# Reading a nanobody interface on Meiotic coiled-coil protein 1

## The target and its site

What is being bound? The target is Meiotic coiled-coil protein 1 from Nototheniidae, and the stretch used here may be a single domain of it.

Target sequence: MAGVMRLLVILEEDSRIKLELPNGIPSSVDEVIQEIKNFCGLTNDIRLQYKDADFGTWVNLTSTSELKDLATLKVINVVPSDFILRASGILCG

What binds it? The binder is a nanobody, a single antibody domain of 113 residues that reaches its target mainly through three loops, CDR1, CDR2 and CDR3. Residues are numbered sequentially along each chain.

Starting binder sequence: QVQLQESGGGLVQPGGSLRLSCAASGTTVSKNYMGWYRQAPGKERELVASIFGVGRTNYAESVEGRFTISRDNVKNTLYLQMNSLKPEDTAMYYCRDYNYSSWGQGTQVTVSS

In silico complex, binder last:
Amino acid sequence: MAGVMRLLVILEEDSRIKLELPNGIPSSVDEVIQEIKNFCGLTNDIRLQYKDADFGTWVNLTSTSELKDLATLKVINVVPSDFILRASGILCG
Amino acid sequence: QVQLQESGGGLVQPGGSLRLSCAASGTTVSKNYMGWYRQAPGKERELVASIFGVGRTNYAESVEGRFTISRDNVKNTLYLQMNSLKPEDTAMYYCRDYNYSSWGQGTQVTVSS
Repeated sequence: MAGVMRLLVILEEDSRIKLELPNGIPSSVDEVIQEIKNFCGLTNDIRLQYKDADFGTWVNLTSTSELKDLATLKVINVVPSDFILRASGILCG
Repeated sequence: QVQLQESGGGLVQPGGSLRLSCAASGTTVSKNYMGWYRQAPGKERELVASIFGVGRTNYAESVEGRFTISRDNVKNTLYLQMNSLKPEDTAMYYCRDYNYSSWGQGTQVTVSS
């Protein structure tokens, strides 16, 4: 069995949440996202950023090959679908 | 639509206690990442405490051990118990569901020496 992956999840400046993935590195970023959403009680779409060592800044997480144990991930909220529908005037009802 | 209504603020002496309430509708406090935030004059709004999932909590370092966030799933209400209050806790306090951008009107907490 792969080792436990430990992540530090940042939702906002003073919200740092420790999350353990007992089955190790998931095969996809979507699986990581779902684990975070379930654990933290997030219902909107999110994307993740990690701190890139070479650039010293946050970059989008596009592959789990970029994750190591004790990685820090920043959560970025995506605009809710209901907002997009209202703004475009497509709503039925 | 999400509606949040804060109450329970007031004037209190240092070392005193207050309990804030946030009545929620259009969302559920039972699982969502919800929190209390505060904003003092001339400062940015900051997270004070949050509660999520099965009742896991997160606290700002400045309030840890003094404040307790909790919820009542039946009343769909979020609480903040504030003990050992200090003048630096003086601020407008807001509750928020992290998943939505809207804020309540806030409730003022004033701790005067």

How far can the results be trusted? Every structure and binding effect described here is a computer prediction; none has been measured in a laboratory.

Where does the starting binder sit? It covers target strand residues Leu11, Glu12, Ser15 and Ile17, helix residues Phe39 and Cys40, and loop residues Asp14 and Gly41 to Asn44. The site is therefore part greasy, part polar and, at Glu12 and Asp14, negatively charged. Binder Tyr33 (CDR1) touches Leu11, Ile17, Ser15 and Gly41; Phe52 (CDR2) lies against Ile17, Phe39 and Cys40; Tyr98 and Asn99 (CDR3) meet the loop.

How are mutations compared? Each trial changes the reference, meaning the best design so far. A variant with better predicted binding becomes the new reference; otherwise its mutations are dropped.

## p.Asn32Lys and p.Tyr98Trp

What happens when CDR1 Asn32 becomes lysine and CDR3 Tyr98 becomes tryptophan? Together they are predicted to improve binding, and both are carried forward. Tyr98 packs on target Leu11, Glu12 and Leu42. Trp98 keeps Leu42 but turns to Ile46, Val75 and Asn77, and its backbone hydrogen-bonds to Asn77. Position 32 only grazes the target either way. The larger aromatic surface probably suits this greasy patch, though the pair was not separated.

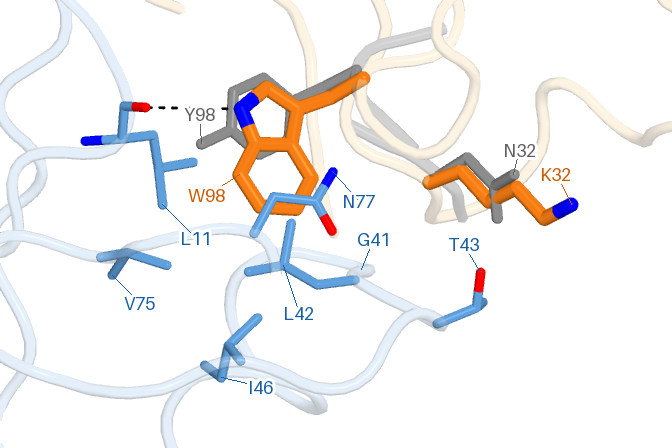
Close-up of p.Tyr98Trp and p.Asn32Lys, with the old side chains gray, the new ones orange and target residues, including Leu42, Ile46, Val75 and Asn77, blue. Each close-up shows one of several predicted models, with close polar atoms joined by dashes; some don't hold up in repeat predictions, and the text doesn't count them.

## p.Tyr33Ser and p.Asn99Asp

Can CDR1 Tyr33 shrink to serine while CDR3 Asn99 becomes aspartate? The pair brings a large predicted loss. In the reference, Tyr33 packs on target Leu11, Ile17 and Leu42 and hydrogen-bonds to Glu12 and Ser15, while Asn99 bonds with Thr43 and Asn44. The model finds no reliable placement for the variant, so its new contacts cannot be read. Serine's lack of an aromatic ring is a likely handicap, but the two mutations cannot be told apart.

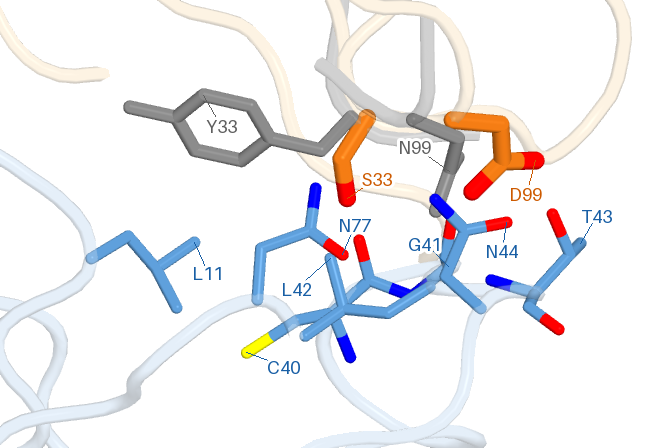
Close-up of p.Tyr33Ser and p.Asn99Asp, the variant laid onto the earlier design's pose, with target Leu11, Gly41, Thr43 and Asn44 among those drawn.

## p.Tyr33Ser and p.Asn99Tyr

What if Tyr33 again becomes serine, but Asn99 becomes tyrosine? Predicted affinity falls sharply. The same Tyr33 contacts with the target strands are at stake, as are Asn99's hydrogen bonds around Thr43 and Asn44. Again the modelled complex is too uncertain to show what replaces them. Tyrosine is much bulkier than asparagine and may crowd the loop, but Tyr33Ser could equally be responsible.

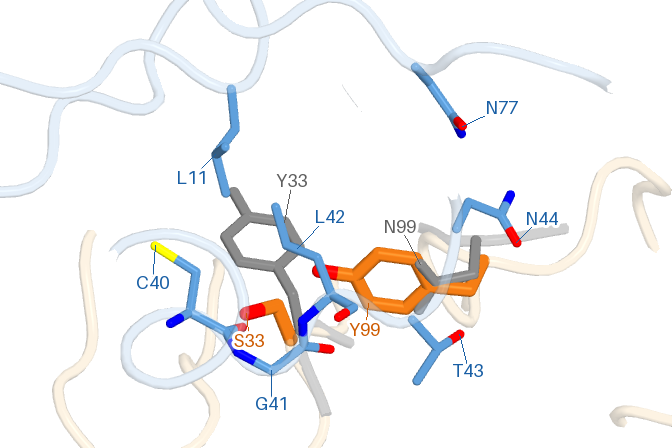
Close-up of p.Asn99Tyr and p.Tyr33Ser, the variant laid onto the earlier design's pose, with target Leu11, Leu42, Thr43 and Asn44 among those drawn.

## p.Tyr33Ser and p.Ser50Gln

Does Tyr33Ser fare differently beside a glutamine at CDR2 position 50? This pair is predicted to impair binding plainly. Ser33 keeps hydrogen bonds to the backbone of target Cys40 and Gly41 but loses Tyr33's packing on Leu11, Ile17 and Leu42. Gln50 gains a bond to Ser15, where Ser50 had only a marginal contact. That new polar bond probably does not repay the lost aromatic surface.

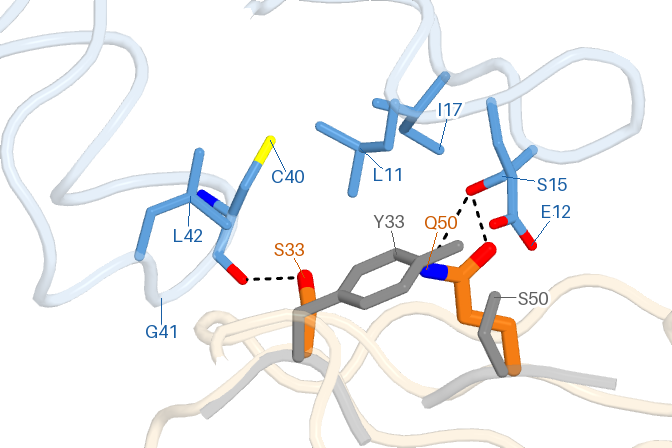
Close-up of p.Tyr33Ser and p.Ser50Gln, with target Leu11, Ser15, Ile17, Cys40 and Gly41 among those drawn.

## p.Phe52Tyr

What does adding a hydroxyl to the ring of CDR2 Phe52 do? Tested alone, this mutation is predicted to boost binding, and Tyr52 joins the reference. The new ring stays on target Ile17 and Cys40 but no longer packs on Phe39. Elsewhere, Tyr33 picks up packing on Glu12 and Asn99 a bond to the Gly41 backbone. Tyr52 itself gains no listed contact, so the direct contacts do not explain the improvement.

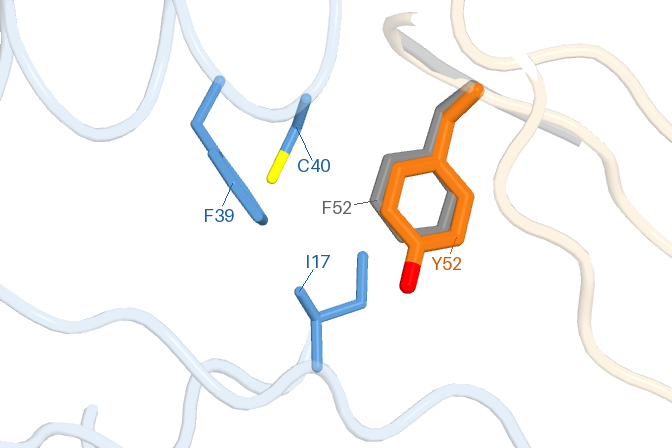
Close-up of p.Phe52Tyr, with target Ile17, Phe39 and Cys40 drawn.

## p.Ser50Asp

How does a negative charge fare at CDR2 position 50? Predicted affinity falls. Asp50, like Ser50, only brushes target Ser15. Around it, Tyr33 loses its hydrogen bond and packing with Glu12, and Leu47 lets go of Glu12 too, although binder Arg96 gains a salt bridge there. Repulsion between Asp50 and this acidic part of the target is a plausible cause.

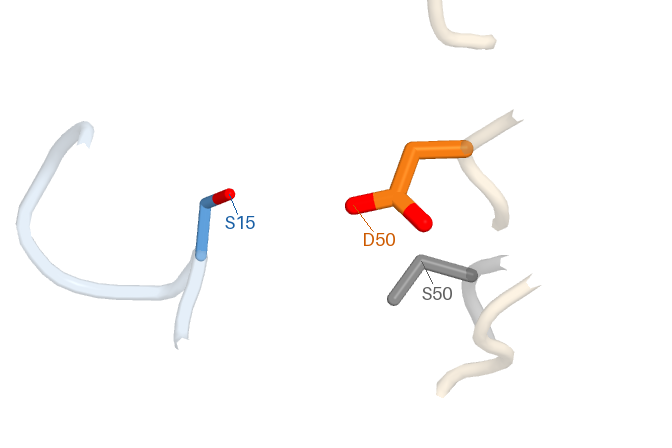
Close-up of p.Ser50Asp, with target Ser15 drawn.

## p.Tyr52Asn and p.Asn58Asp

Can CDR2 give up its Tyr52 ring for asparagine while Asn58 turns acidic? The double mutation brings a severe predicted loss. Tyr52 had packed on target Ile17 and Cys40, and Asn58 had bonded to the backbone of Asp14. No trustworthy pose emerges for the variant. Losing an aromatic ring and placing an acid near Asp14 both look unfavorable, but their shares are unknown.

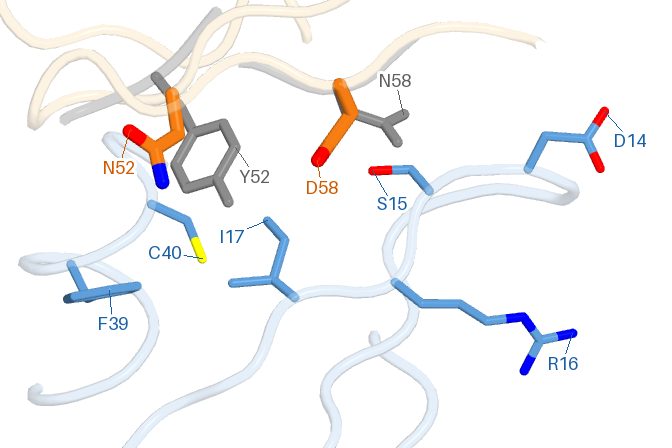
Close-up of p.Asn58Asp and p.Tyr52Asn, the variant laid onto the earlier design's pose, with target Asp14, Ile17 and Cys40 among those drawn.

## p.Arg56Ile and p.Asn58Lys

What if CDR2 Arg56 becomes isoleucine and Asn58 becomes lysine? Together they are predicted to diminish binding. Ile56 still packs on target Phe39, as Arg56 did. Lys58, however, exchanges Asn58's bond to the Asp14 backbone for one to the Arg16 backbone, and Tyr33 and Leu47 lose packing on Glu12. Putting a positive charge close to Arg16 may be unhelpful, though the trial does not isolate it.

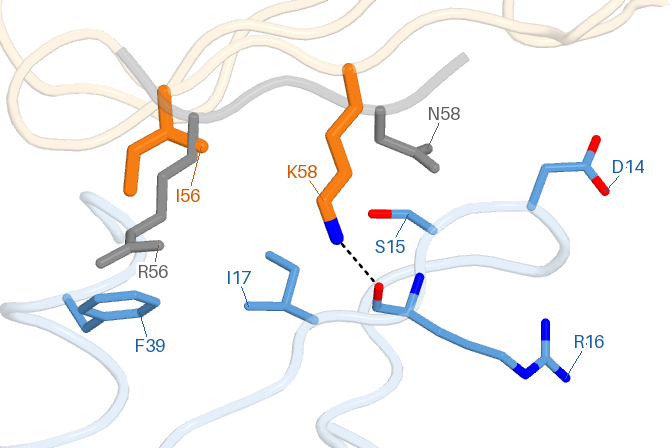
Close-up of p.Asn58Lys and p.Arg56Ile, with target Asp14, Arg16 and Phe39 among those drawn.

## p.Trp98Ser and p.Asn99Leu

Can the tip of CDR3 do without both Trp98 and Asn99, replaced by serine and leucine? The predicted loss is large. Trp98 had packed on target Leu42, Ile46, Val75 and Asn77; Ser98 holds nothing steadily. Asn99 had hydrogen-bonded to Thr43 and to the backbone from Gly41 to Asn44; Leu99 only packs on Leu42. The binder also shifts. Small serine cannot fill tryptophan's space, and leucine's side chain cannot hydrogen-bond, so both changes may contribute.

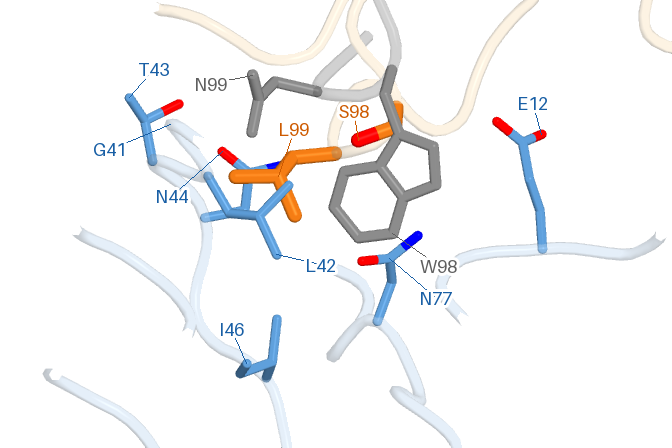
Close-up of p.Asn99Leu and p.Trp98Ser, with target Leu42, Thr43, Asn44, Ile46 and Asn77 among those drawn.

## p.Gly53Ile

Is there room for a bulky side chain at CDR2 Gly53? On its own, isoleucine is predicted to impair binding severely. Gly53 merely skims target Phe39 and Cys40, whereas Ile53 packs on both. Yet Tyr33 loses Ile17 and Arg56 loses Phe39. The added bulk probably disturbs neighbors that were already well placed, so more contact at one position need not mean a better interface.

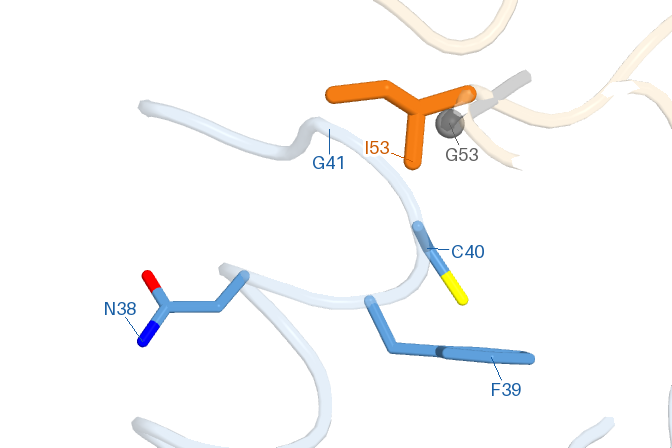
Close-up of p.Gly53Ile, with target Asn38, Phe39, Cys40 and Gly41 drawn.

## p.Asn58Thr and p.Asn99Met

What follows when Asn58 becomes threonine and Asn99 becomes methionine? Predicted binding weakens. Thr58 loses the bond to the target Asp14 backbone and finds no steady substitute. Met99 packs on Thr43 and Asn44, and its backbone bonds to Asn77, but Asn99's side-chain hydrogen bonds disappear. Methionine is a poor match for a polar loop, which may matter here, but the threonine shares the blame.

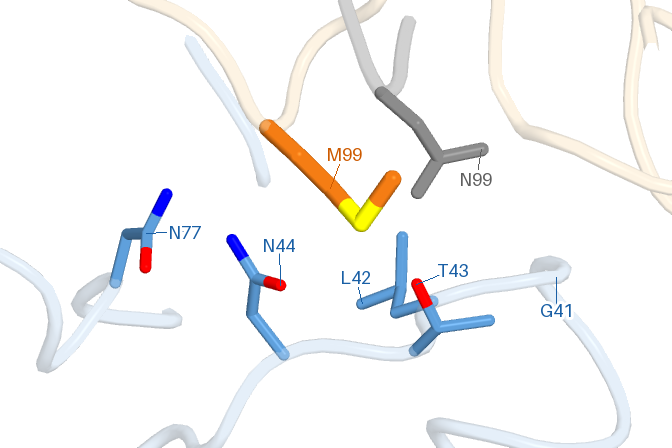
Close-up of p.Asn99Met, with target Gly41, Leu42, Thr43, Asn44 and Asn77 drawn.

## p.Arg56Asn

Does CDR2 need the long, charged Arg56, or will asparagine serve? Predicted affinity is essentially unchanged, so the mutation is not carried forward. Arg56 packs on target Phe39, while shorter Asn56 hardly reaches it. Tyr33 regains Leu42, and Asn99 loses its bond to the Gly41 backbone. The packing on Phe39 therefore seems to contribute little by itself.

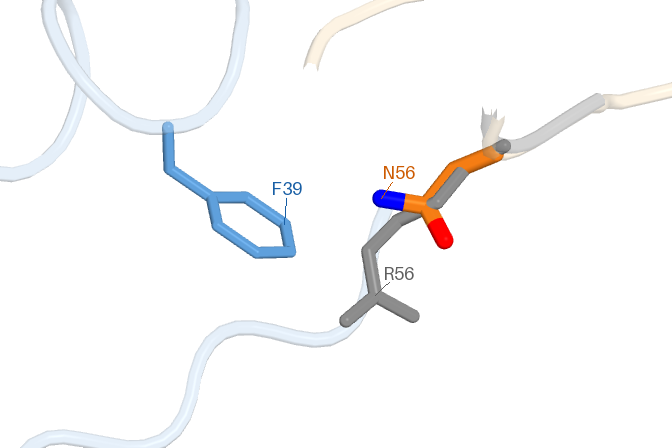
Close-up of p.Arg56Asn, with target Phe39 drawn.

## p.Arg56Asp

And if Arg56 becomes aspartate, close in size to asparagine but negatively charged? This time there is a large predicted loss. The model no longer places the binder with confidence, so only the old packing on target Phe39 can be described. As neutral asparagine is tolerated here, the negative charge is the likelier problem, at a site that already includes Glu12 and Asp14.

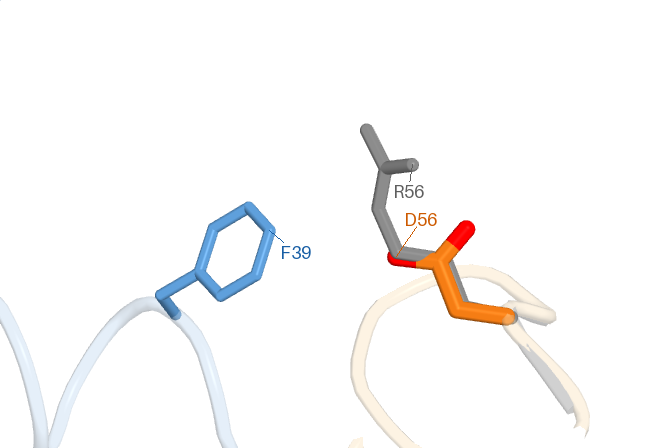
Close-up of p.Arg56Asp, the variant laid onto the earlier design's pose, with target Phe39 drawn.

## p.Lys31Arg and p.Asn99Gln

What if CDR1 Lys31 becomes arginine and Asn99 becomes glutamine? The pair gives a predicted gain, and both mutations enter the reference. Arg31, like Lys31, makes only marginal contact. Gln99 keeps bonds to the backbone of target Thr43 and Asn44, and adds packing and hydrogen bonds with Asn77, losing those to Gly41 and the Thr43 side chain. Glutamine has asparagine's amide on a longer arm, which may explain the reach, though Arg31 could also help.

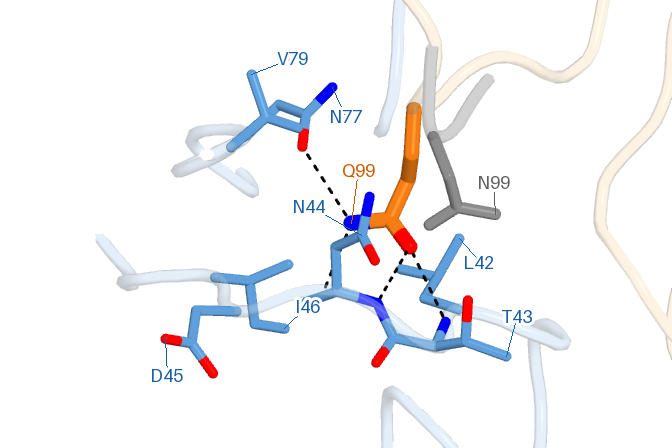
Close-up of p.Asn99Gln, the old binder laid onto the new pose, with target Leu42, Thr43, Asn44 and Asn77 among those drawn.

## p.Thr28Asp and p.Val54Ser

Can two positions without steady contacts, CDR1 Thr28 and CDR2 Val54, become aspartate and serine? The pair is predicted to diminish binding. Asp28 still touches nothing steadily. Ser54 gains packing and a backbone-to-backbone hydrogen bond with target Phe39, while Arg56 moves from Phe39 to Ile17. The listed contacts mostly increase, so they do not account for the loss.

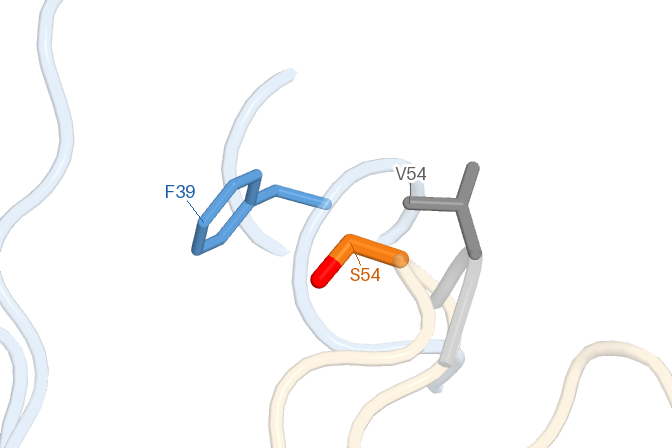
Close-up of p.Val54Ser, with target Phe39 drawn.

## p.Tyr33Phe and p.Ser102Gly

Is the ring of Tyr33 enough without its hydroxyl, if CDR3 Ser102 also becomes glycine? Predicted affinity drops heavily. Tyr33 packs on target Leu11, Glu12 and Ile17 and hydrogen-bonds to Glu12 and Ser15; Ser102 has no steady contact. The variant's pose is unreliable. Phenylalanine cannot make those side-chain hydrogen bonds, a probable weakness, but the glycine was not tested separately.

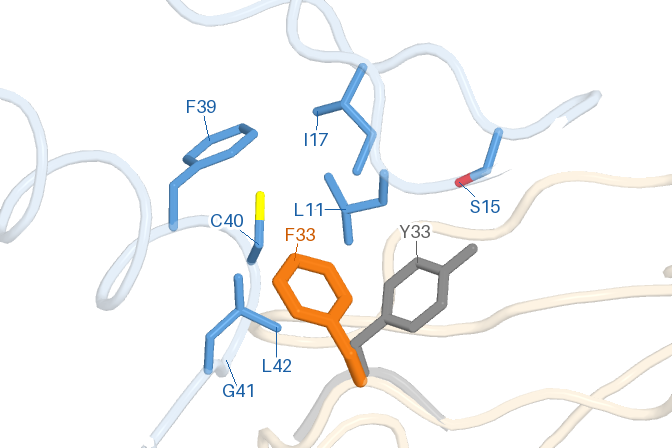
Close-up of p.Tyr33Phe, the variant laid onto the earlier design's pose, with target Leu11, Ser15, Ile17 and Gly41 among those drawn.

## p.Tyr33Pro and p.Ser101Phe

What if proline takes over at position 33 and CDR3 Ser101 becomes phenylalanine? The pair is predicted to impair binding severely. The binder adopts a different pose: Pro33 just grazes target Arg16, and Phe101 packs on Arg6, Lys18, Leu19 and Glu20. Proline offers neither tyrosine's ring nor its hydroxyl, so the original anchor is probably lost, while the exposed phenylalanine may favor the other surface.

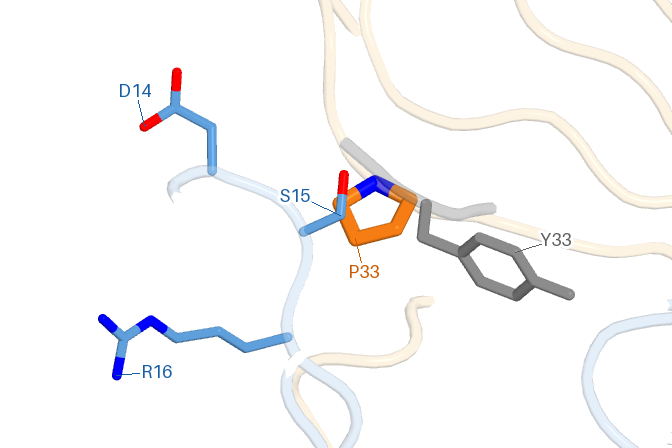
Close-up of p.Tyr33Pro, the old binder laid onto the new pose, with target Asp14, Ser15 and Arg16 drawn.

## p.Tyr33Ala and p.Asn58Ser

Can small residues stand in for both Tyr33 and Asn58? Alanine and serine together bring a large predicted loss. At stake are Tyr33's packing and hydrogen bonds along the target strand, and Asn58's bond to the Asp14 backbone. The variant's own contacts remain unresolved. Alanine is too small to replace the tyrosine's surface, a likely factor, with Asn58Ser possibly adding to it.

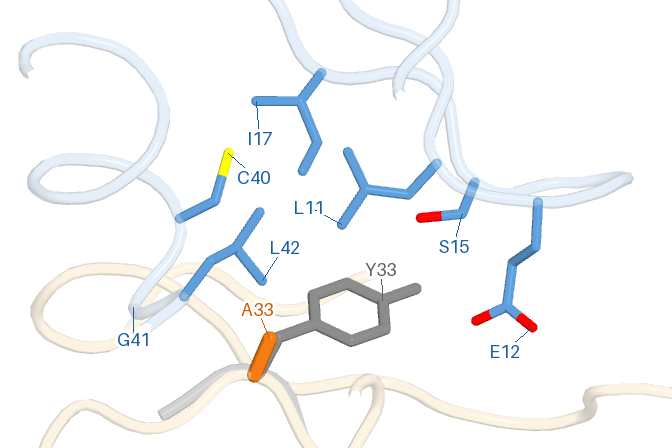
Close-up of p.Tyr33Ala, the variant laid onto the earlier design's pose, with target Leu11, Glu12, Ser15 and Ile17 among those drawn.

## p.Tyr33Lys and p.Tyr100Arg

Would positive charge at CDR1 position 33 and CDR3 position 100 suit this acidic site? The two mutations are predicted to diminish binding greatly. Tyr33 touches target Glu12 but also greasy Leu11 and Ile17; Tyr100 has no steady contact. No dependable pose is found. Lysine's charge might suit Glu12, but it lacks the ring that covers the greasy neighbors. Tyr100Arg may also contribute.

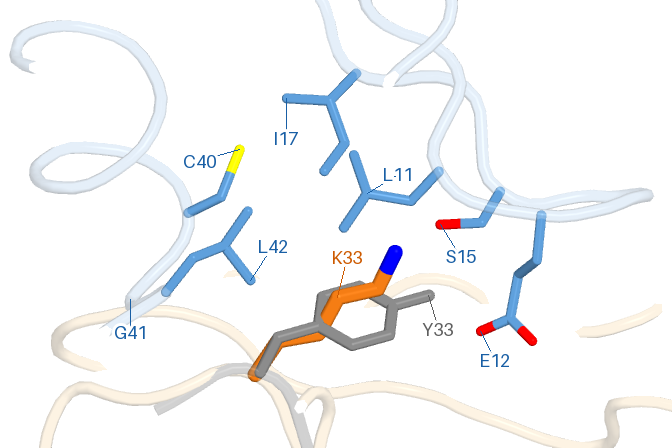
Close-up of p.Tyr33Lys, the variant laid onto the earlier design's pose, with target Leu11, Glu12, Ser15 and Ile17 among those drawn.

## The best design

Which design ends up ahead? It is the reference carrying p.Lys31Arg, p.Asn32Lys, p.Phe52Tyr, p.Tyr98Trp and p.Asn99Gln, with a large predicted gain over the starting binder.

Final binder sequence: QVQLQESGGGLVQPGGSLRLSCAASGTTVSRKYMGWYRQAPGKERELVASIYGVGRTNYAESVEGRFTISRDNVKNTLYLQMNSLKPEDTAMYYCRDWQYSSWGQGTQVTVSS

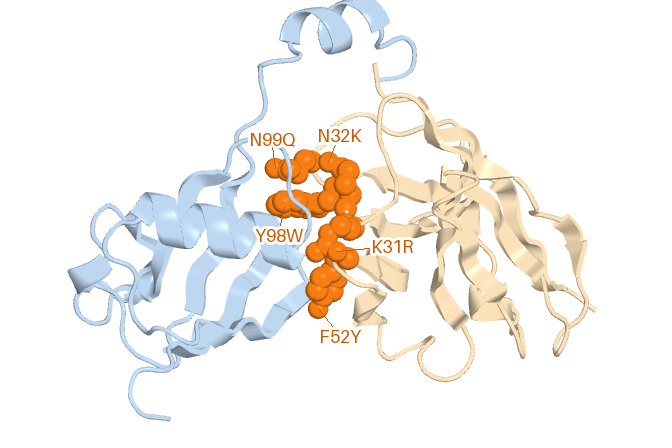
The whole final complex, with the target pale blue, the binder pale orange and the side chains that differ from the start shown as orange spheres.

## What this target wants from a binder

Which positions carry the interface? The predictions favor tyrosine at 33, where ring and hydroxyl together meet target Leu11, Ile17, Glu12 and Ser15. Serine, phenylalanine, proline, alanine and lysine all fare worse, though always alongside a second mutation. They also favor a large aromatic at 98 for Leu42, Val75 and Asn77, and a side-chain amide at 99 for the polar loop, with glutamine ahead of asparagine. Those preferences too rest on paired mutations.

What does CDR2 need? Tyrosine at 52 is favored over phenylalanine in a clean comparison. Asparagine at 58 holds the Asp14 backbone, and every replacement tried loses, but never alone. Position 56 accepts arginine or asparagine.

What should be avoided? The clearest warnings come from single mutations: aspartate at 50 or 56, beside an already acidic site, and isoleucine at 53, where glycine's small size appears to matter. New contacts alone are a poor guide, since several variants gain them and still rank lower.